# Side-chain replacements in a minibinder against acyl carrier protein

The target was acyl carrier protein.

Target sequence: MAPISQMRASVTASVTASVTTSAPESVLDALSELLIERLEIPSDEVRASAPMRDLLTDSLMIVEMAVAVHDTLGITVGEEELRDATLAEFAAFVAARRTDG

Starting minibinder sequence: SKEELRAEIEELEREIEETIDEIVKNYRELLEAKGLPMPDSDEGMFNELMNMSNDELKKMVEEDHDFVELIPLIRRYRRYKRELAEAKKALAQ

Predicted starting complex, target first:
């Protein structure tokens, strides 16, 4: 019998592909990873309800995030879209643009 | 404790040196790849970047997105310098 860990890894890959059809959640995960890994924001601050302006406290962080979103998700965003939305709201905005494109 | 502060300062100084080296290396590679003018020394390259305001850095990246890779390094350097200053202040108290 195959080890349970191998079976779970295969199922996880399939579930990940299925979650991709829930574009806002998949985009939220991608944005969270960019904030934590590229912008070095502590993971406990990166929550769906967090206002983007509280995460991107420096004008350089805004530029850095806009470039990361463009490179990773293919969406061009402006400074205004990155200021007043929560992370979840921004994710929904990005997801909507990706479906339109 | 003061012993913990001294250890923190030593580690921050090491991290700062490494970050400076990383900044200079990446900036040189970008300038070389693009055929752009370079300052004569590593110190000149670092000072050129550190003398840029956030608005100047933003413009540089907007004109050529390849320069974005410098931004997290510059932010890391600035963060370590602030932490070093605070640790030294705490040690002096």
């Amino acid at each position: 019998m195959a080890p349970i860990s191998q079976m779970r890894a295969s199922v996880t890959a399939s579930v990940t592909a299925s979650v991709t059809t829930s574009a806002p959640e998949s985009v939220l995960d991608a944005l969270s990873e960019l904030l934590i890994e590229r912008l070095e924001i502590p993971s406990d601050e990166v929550r769906a309800s967090a206002p983007m302006r509280d995460l991107l406290t420096d004008s350089l962080m805004i530029v850095e995030m806009a470039v990361a979103v463009h490179d990773t998700l293919g969406i061009t965003v402006g400074e205004e879209e990155l200021r007043d939305a929560t992370l979840a709201e921004f994710a929904a905005f990005v997801a909507a643009r990706r479906t339109d494109g | 404790s003061k012993e913990e502060l001294r250890a923190e300062i030593e580690e921050l100084e090491r991290e700062i040196e490494e970050t400076i080296d990383e900044i200079v290396k990446n900036y040189r590679e970008l300038l070389e790849a693009k055929g752009l003018p370079m300052p004569d020394s590593d110190e000149g390259m670092f000072n050129e970047l550190m003398n840029m305001s956030n608005d100047e850095l933003k413009k540089m990246v907007e004109e050529d997105h390849d320069f974005v890779e410098l931004i997290p390094l510059i932010r890391r350097y600035r963060r370590y310098k602030r932490e070093l200053a605070e640790a030294k202040k705490a040690l002096a108290q």

Nothing was measured at the bench: every structure and every effect on binding was a computed prediction.

## Step 1: Pro72→Ala

Pro72, in helix 4 of the binder, rested against target Glu64. With alanine in its place, the advantage in predicted binding went to the variant by a wide margin, and it became the parent sequence, the basis for subsequent replacements.

Ala72 only grazed target Arg38 and Glu64, but binder Arg75 gained packing against target Leu60 and Glu64. Proline cannot donate a backbone hydrogen bond, so the benefit probably came from a more regular helix that seated its other side chains better.

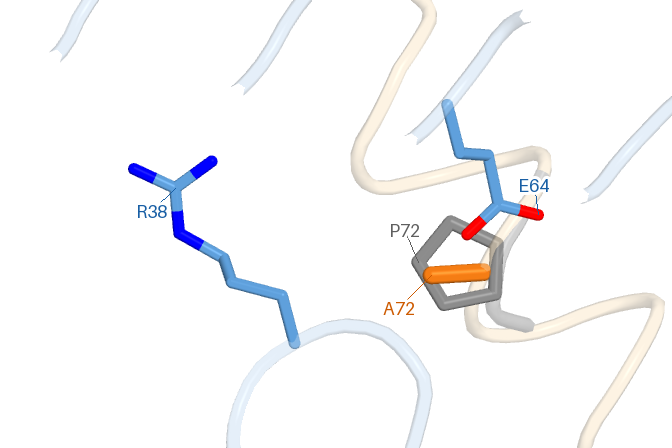
Pro72→Ala beside target Arg38 and Glu64, with the old side chain in gray, the new one in orange and target residues in blue. Each close-up shows one of several predicted models, with close polar atoms joined by dashes; the discussion ignores those that don't recur across predictions.

## Step 2: Met38→Pro and Ile71→Leu

Binder Met38 lay in a loop with no lasting target contact, while Ile71, in helix 4, touched target Leu60 and Glu64. The pair of replacements was predicted to be roughly neutral, and the parent sequence was kept.

Pro38 likewise made no lasting contact. Leu71 reached target Leu60 but not Glu64, which also lost its packing with binder Arg75. An aliphatic side chain facing the target leucine was apparently sufficient.

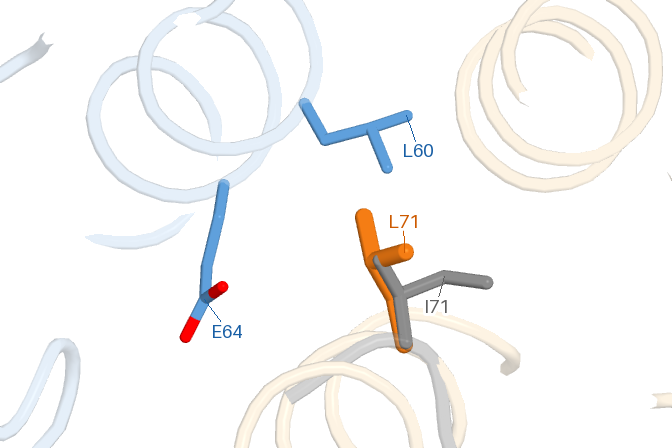
Ile71→Leu with target Leu60 and Glu64.

## Step 3: Val68→Met and Arg75→Tyr

In binder helix 4, Val68 lay against target Glu64 and Val67. Binder Arg75 hydrogen-bonded to the backbone of target Leu39, packed against Leu60, Met61 and Glu64, and formed a salt bridge with that glutamate. The computed outcome was strongly negative for binding, and both replacements were discarded.

The variant could not be placed reliably on the target. Tyrosine could not have kept the salt bridge, and methionine may have crowded the valine's site, but their effects were not separable.

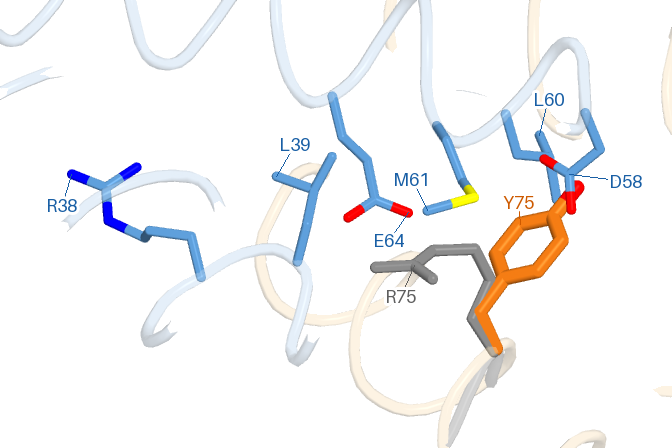
Arg75→Tyr, superimposed on the parent's pose, with target Arg38, Leu39, Asp58, Leu60, Met61 and Glu64.

## Step 4: Ile71→Asn

Binder Ile71, in contact with target Leu60 and Glu64, was exchanged for asparagine. Predicted binding heavily favored the parent sequence, which was retained.

No dependable model of the complex emerged. A polar amide pressed against target Leu60 would shed water without gaining a hydrogen bond from that side chain, a likely source of the penalty.

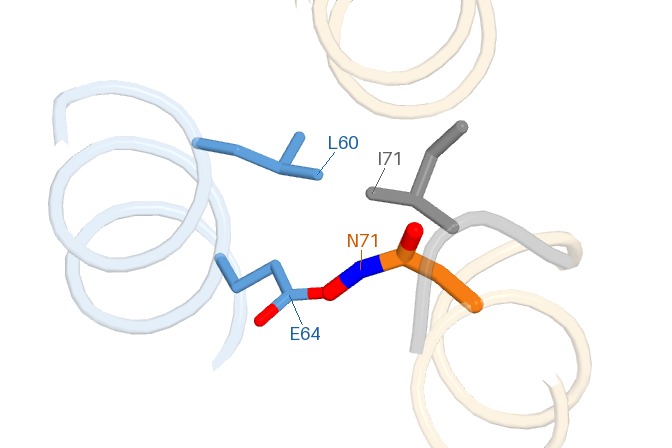
Ile71→Asn with target Leu60 and Glu64.

## Step 5: Arg76→Lys

Arg76, in binder helix 4, lay against Glu40 in a target loop and formed a salt bridge with it. The lysine variant was predicted to be a worse binder and was set aside.

Lys76 held no steady contact, and neighboring Arg75 lost its hydrogen bond to the backbone of target Leu39. Positive charge alone seemed insufficient: arginine's longer reach and flat guanidinium group probably engaged the carboxylate in a way lysine could not match.

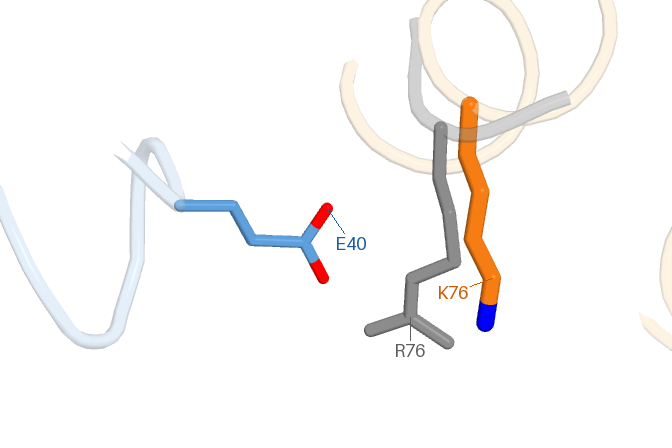
Arg76→Lys with target Glu40.

## Step 6: Ile71→Leu

Binder Ile71, which touched target Leu60 and Glu64, was again changed to leucine, this time alone. In predicted binding the result was a tie, and the parent sequence stood.

Leu71 touched only target Leu60. Binder Arg75 lost its packing against target Glu64, and binder Lys58 its salt bridge to target Glu79. These losses appeared to cost little, suggesting that the nonpolar contact mattered more than the side chain's branching.

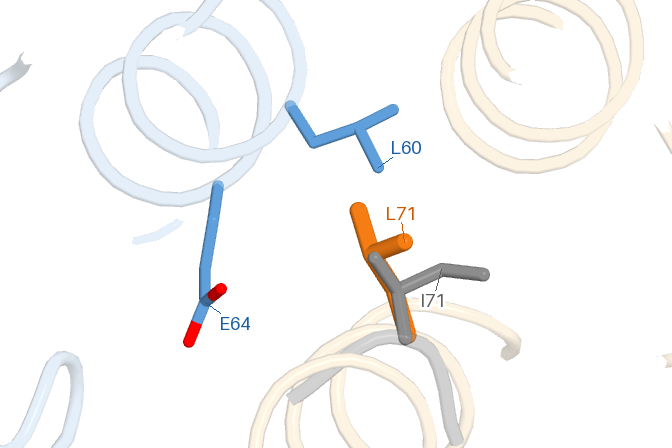
Ile71→Leu beside target Leu60 and Glu64.

## Step 7: Ile23→Thr and Ile71→Ala

Ile23, in binder helix 1, had no persistent target contact, whereas Ile71 still met target Leu60 and Glu64. The computed outcome was positive for binding, and both replacements entered the parent sequence.

Thr23 stayed off the interface, and Ala71 merely brushed target Leu60 and Glu64. Binder Arg75 traded packing against those residues for packing against target Leu39, while binder Asn54 lost touch with target Leu60. A small, helix-favoring alanine may have let helix 4 settle more comfortably, although a contribution from Thr23 could not be excluded.

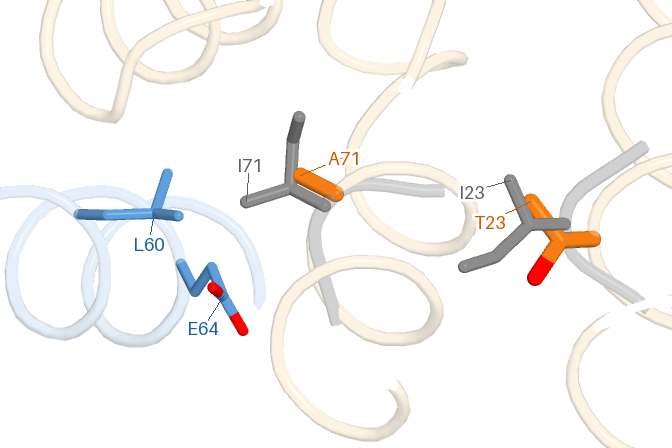
Ile71→Ala and Ile23→Thr, with target Leu60 and Glu64.

## Step 8: Thr19→Val and Arg76→Lys

Thr19, in binder helix 1, made no regular contact with the target, and Arg76 was packed and ion-paired with target Glu40. The variant was expected to bind less well and was not kept.

Val19 remained out of contact, and Lys76 kept the salt bridge without the packing. Binder Asn54 gained a hydrogen bond to target Asp58 and binder Ala71 settled against target Leu60, but binder Lys58 and Arg75 lost packing against target Ser59 and Leu39, respectively. Given step 5, lysine was the likelier cause.

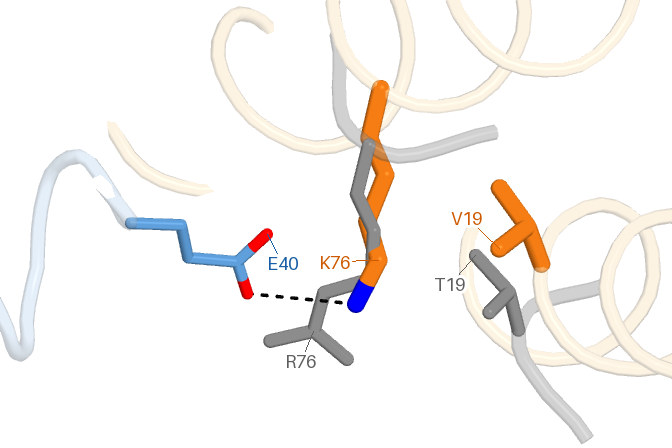
Arg76→Lys and Thr19→Val, with target Glu40.

## Step 9: Arg76→Tyr

Binder Arg76, the salt-bridge partner of target Glu40, was replaced by tyrosine. The advantage in modelled binding lay overwhelmingly with the parent sequence, which stayed.

The variant had no well-defined position on the target. A neutral aromatic ring offers packing surface but no counter-charge, which the target glutamate apparently required.

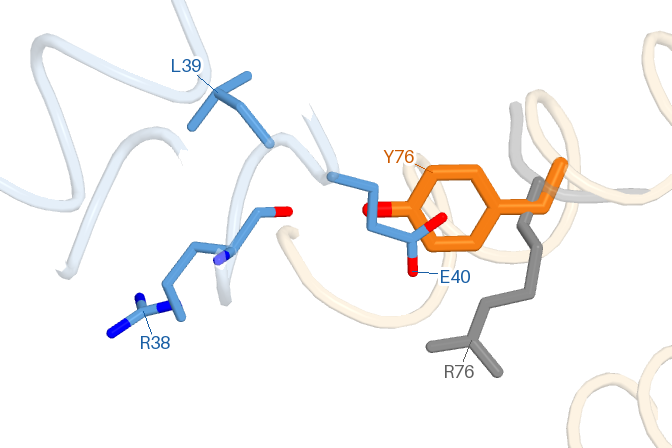
Arg76→Tyr, overlaid on the parent's pose, with target Arg38, Leu39 and Glu40.

## Step 10: Arg75→Met

Binder Arg75 touched target Leu39 and Met61, hydrogen-bonded to the Leu39 backbone and paired with target Glu64. Methionine was computed to be sharply negative for binding and was rejected.

No trustworthy bound arrangement was found. Methionine resembles arginine's nonpolar stem but lacks its charged, hydrogen-donating tip, so the polar interactions were probably what made this position an anchor.

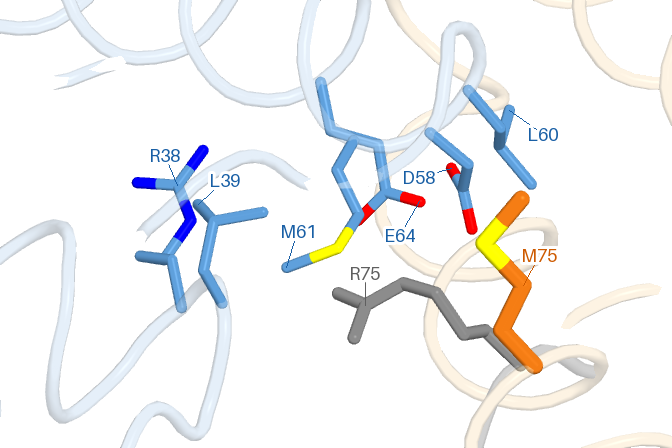
Arg75→Met, placed in the parent's pose, with target Arg38, Leu39, Asp58, Leu60, Met61 and Glu64.

## Step 11: Glu62→Arg

Glu62, in binder helix 3, leaned on target Val63. Reversing its charge with arginine gave a better predicted binder, which became the parent sequence.

Arg62 preserved that contact and added a salt bridge to target Glu79. Binder Asn54 gained a hydrogen bond to target Asp58, and binder Lys58 gained one to target Ser59 along with packing against Leu60. The replacement plausibly turned repulsion near an acidic residue into attraction while keeping a hydrocarbon stem over the valine.

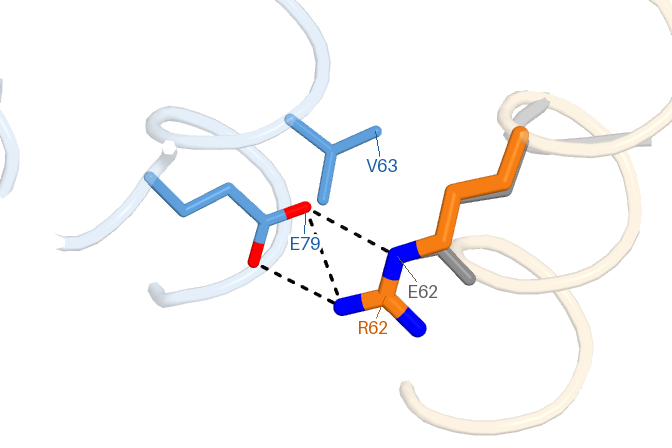
Glu62→Arg with target Val63 and Glu79.

## Step 12: Glu48→Ala

Glu48, in binder helix 2, had no sustained contact with the target. The alanine variant tied with the parent sequence in predicted binding and was not adopted.

Ala48 found no partner either. Removing a negative charge away from the interface seemed to offer little, even against an acidic target.

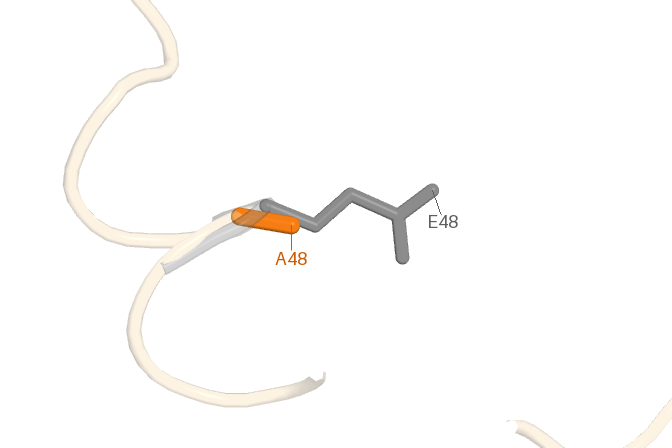
Glu48→Ala, with no target residue near enough to be drawn.

## Step 13: Ala71→Met

Binder Ala71, now resting on target Leu60, was lengthened to methionine. The variant was predicted to be a far worse binder, and alanine was retained.

The complex could not be modelled with confidence. Since isoleucine and leucine had been accommodated here in earlier sequences, the difficulty probably lay in methionine's greater length within a confined space.

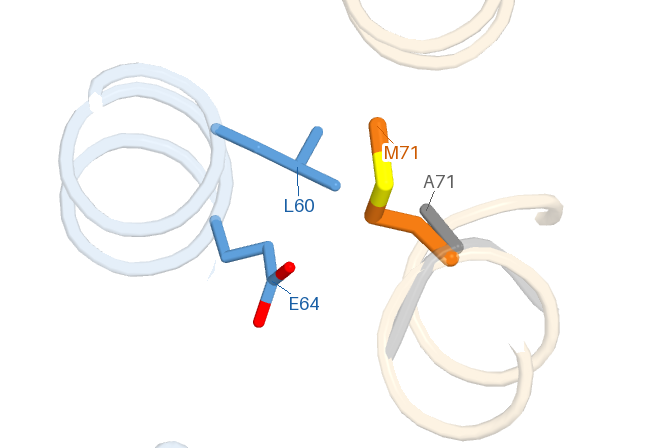
Ala71→Met, superimposed on the parent's pose, with target Leu60 and Glu64.

## Step 14: Leu57→Phe and Val68→Ile

Leu57, in binder helix 3, contacted target Leu60, and Val68, in helix 4, contacted target Glu64 and Val67. The computed effect of enlarging both was negative for binding, so neither replacement was kept.

Those contacts survived, and Ile68 also reached target Ala68. Binder Val61 gained contact with target Val67, and binder His65 packed against and hydrogen-bonded to target Asp71. The added contacts did not explain the decline, nor could it be assigned to either replacement.

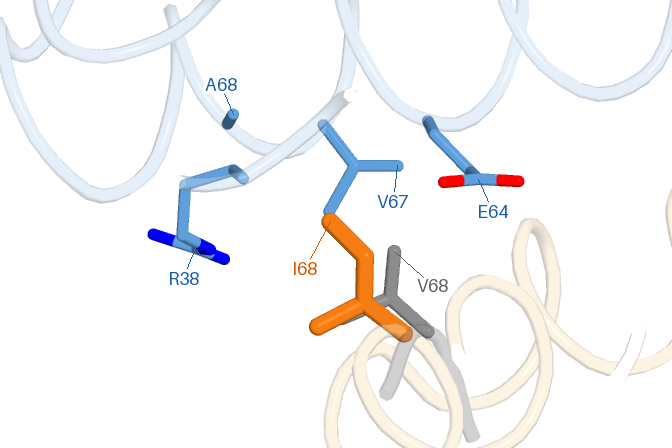
Val68→Ile with target Arg38, Glu64, Val67 and Ala68.

## Step 15: Arg76→Gly and Arg79→Glu

Arg76 and Arg79, a turn apart in binder helix 4, both formed salt bridges with target Glu40. In predicted binding, the parent sequence held a large advantage over the double variant and remained in place.

No reliable binding mode was obtained. Glycine removed a charged partner and may have loosened the helix, while glutamate presumably repelled target Glu40. Either might have sufficed.

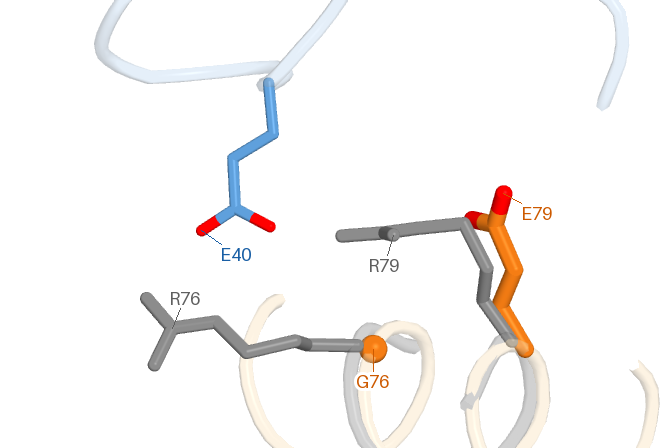
Arg76→Gly and Arg79→Glu, overlaid on the parent's pose, with target Glu40.

## Step 16: Arg79→Tyr

Binder Arg79, ion-paired with target Glu40, was changed alone to tyrosine. The prediction was for a much poorer binder, and the replacement was dropped.

The variant's placement was uncertain even with Arg76 intact. The arginines thus appeared to act together on target Glu40, with neither able to cover for the other.

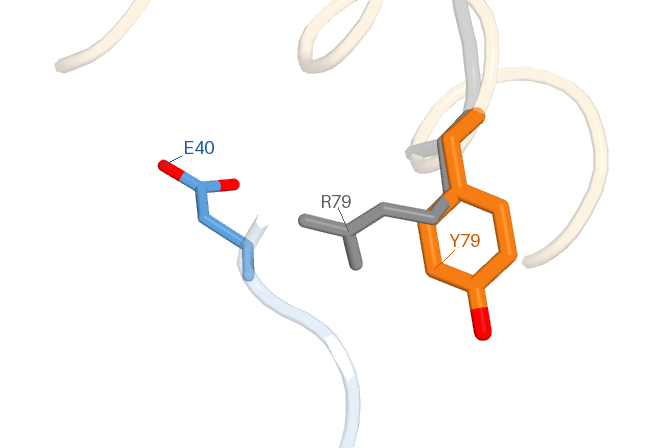
Arg79→Tyr, placed in the parent's pose, with target Glu40.

## Step 17: Leu57→Ser

Binder Leu57, which lay against target Leu60, was shortened to serine. The computed outcome was strongly negative for binding, and leucine stayed.

Ser57 still touched target Leu60. Binder Ala71 shifted its contact from that leucine to target Glu64, and binder Asn54 gained a hydrogen bond to target Ser59. A small polar side chain probably buried much less of the target leucine, so the surviving contact was worth less.

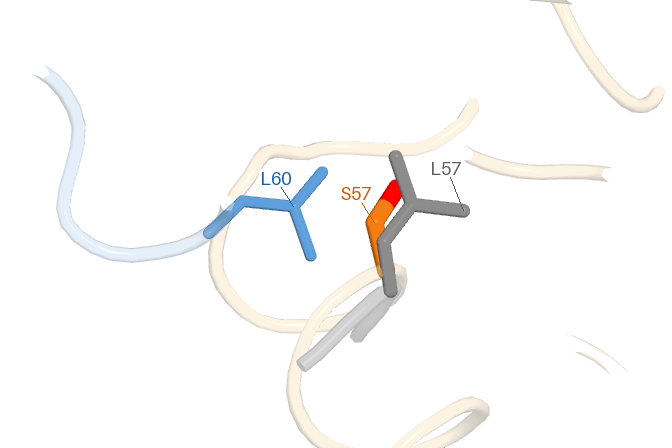
Leu57→Ser with target Leu60.

## Step 18: Ala87→Val

Ala87, toward the end of binder helix 4, had no stable target contact. Valine and alanine came out level in predicted binding, leaving the parent sequence unchanged.

Val87 was equally uninvolved, and its extra bulk presumably fell outside the interface.

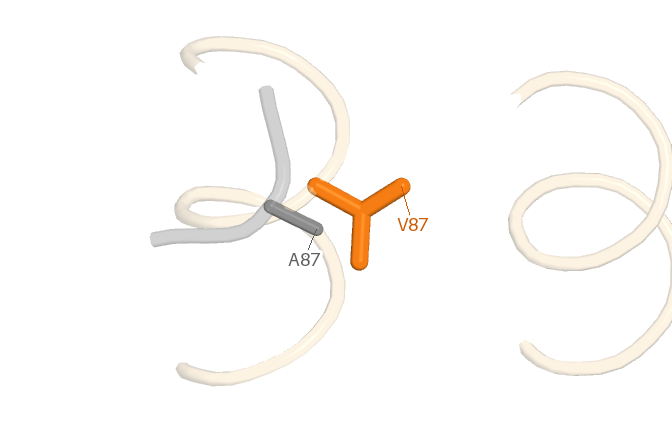
Ala87→Val, with no target residue close enough to appear.

## Step 19: Ala72→Glu

Binder Ala72 made only glancing contact with target Arg38 and Glu64. The glutamate variant was predicted to bind far less well and was discarded.

It yielded no convincing complex. Although target Arg38 might have offered a salt bridge, crowding and repulsion from target Glu64 probably outweighed that possibility.

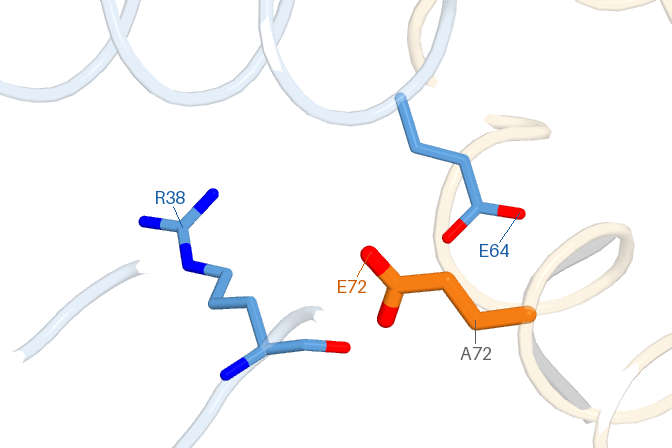
Ala72→Glu, superimposed on the parent's pose, with target Arg38 and Glu64.

## The resulting design and the target's preferences

The best design carried Ile23→Thr, Glu62→Arg, Ile71→Ala and Pro72→Ala. It was predicted to bind far better than the starting sequence, and its interface was modelled with confidence.

Final sequence: SKEELRAEIEELEREIEETIDETVKNYRELLEAKGLPMPDSDEGMFNELMNMSNDELKKMVREDHDFVELAALIRRYRRYKRELAEAKKALAQ

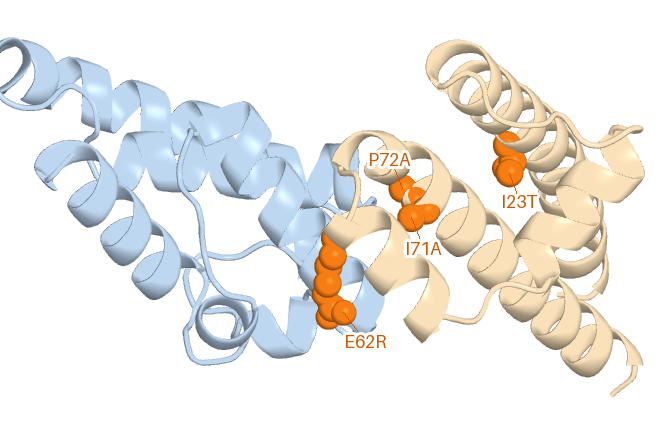
The whole final complex, with the target in pale blue, the binder in pale orange and the side chains that differ from the start as orange spheres.

The predictions favored a binder that covered the target's nonpolar Leu60, Val63 and Val67 and met the surrounding glutamates with arginine. In binder helix 4, Arg75 linked target Glu64 to the Leu39 backbone, while Arg76 and Arg79 shared target Glu40. In helix 3, Arg62 reached target Glu79.

For the nonpolar center, the predictions favored binder Leu57 against target Leu60, a short or branched aliphatic residue at binder position 71, and a small, helix-compatible one at 72, with alanine at both in the best design. Binder Val61 covered target Val63, binder His65 and Val68 covered target Val67, and binder Asn54 and Lys58 hydrogen-bonded to target Asp58 and Ser59, although none of these binder positions was varied alone.

The predictions disfavored giving up any of the arginines at binder positions 75, 76 and 79, even for lysine at 76. They also went against serine at 57, asparagine or methionine at 71, proline or glutamate at 72, and the joint enlargement of 57 and 68. Well-placed charges and a compact nonpolar fit appeared to count for more than additional contacts.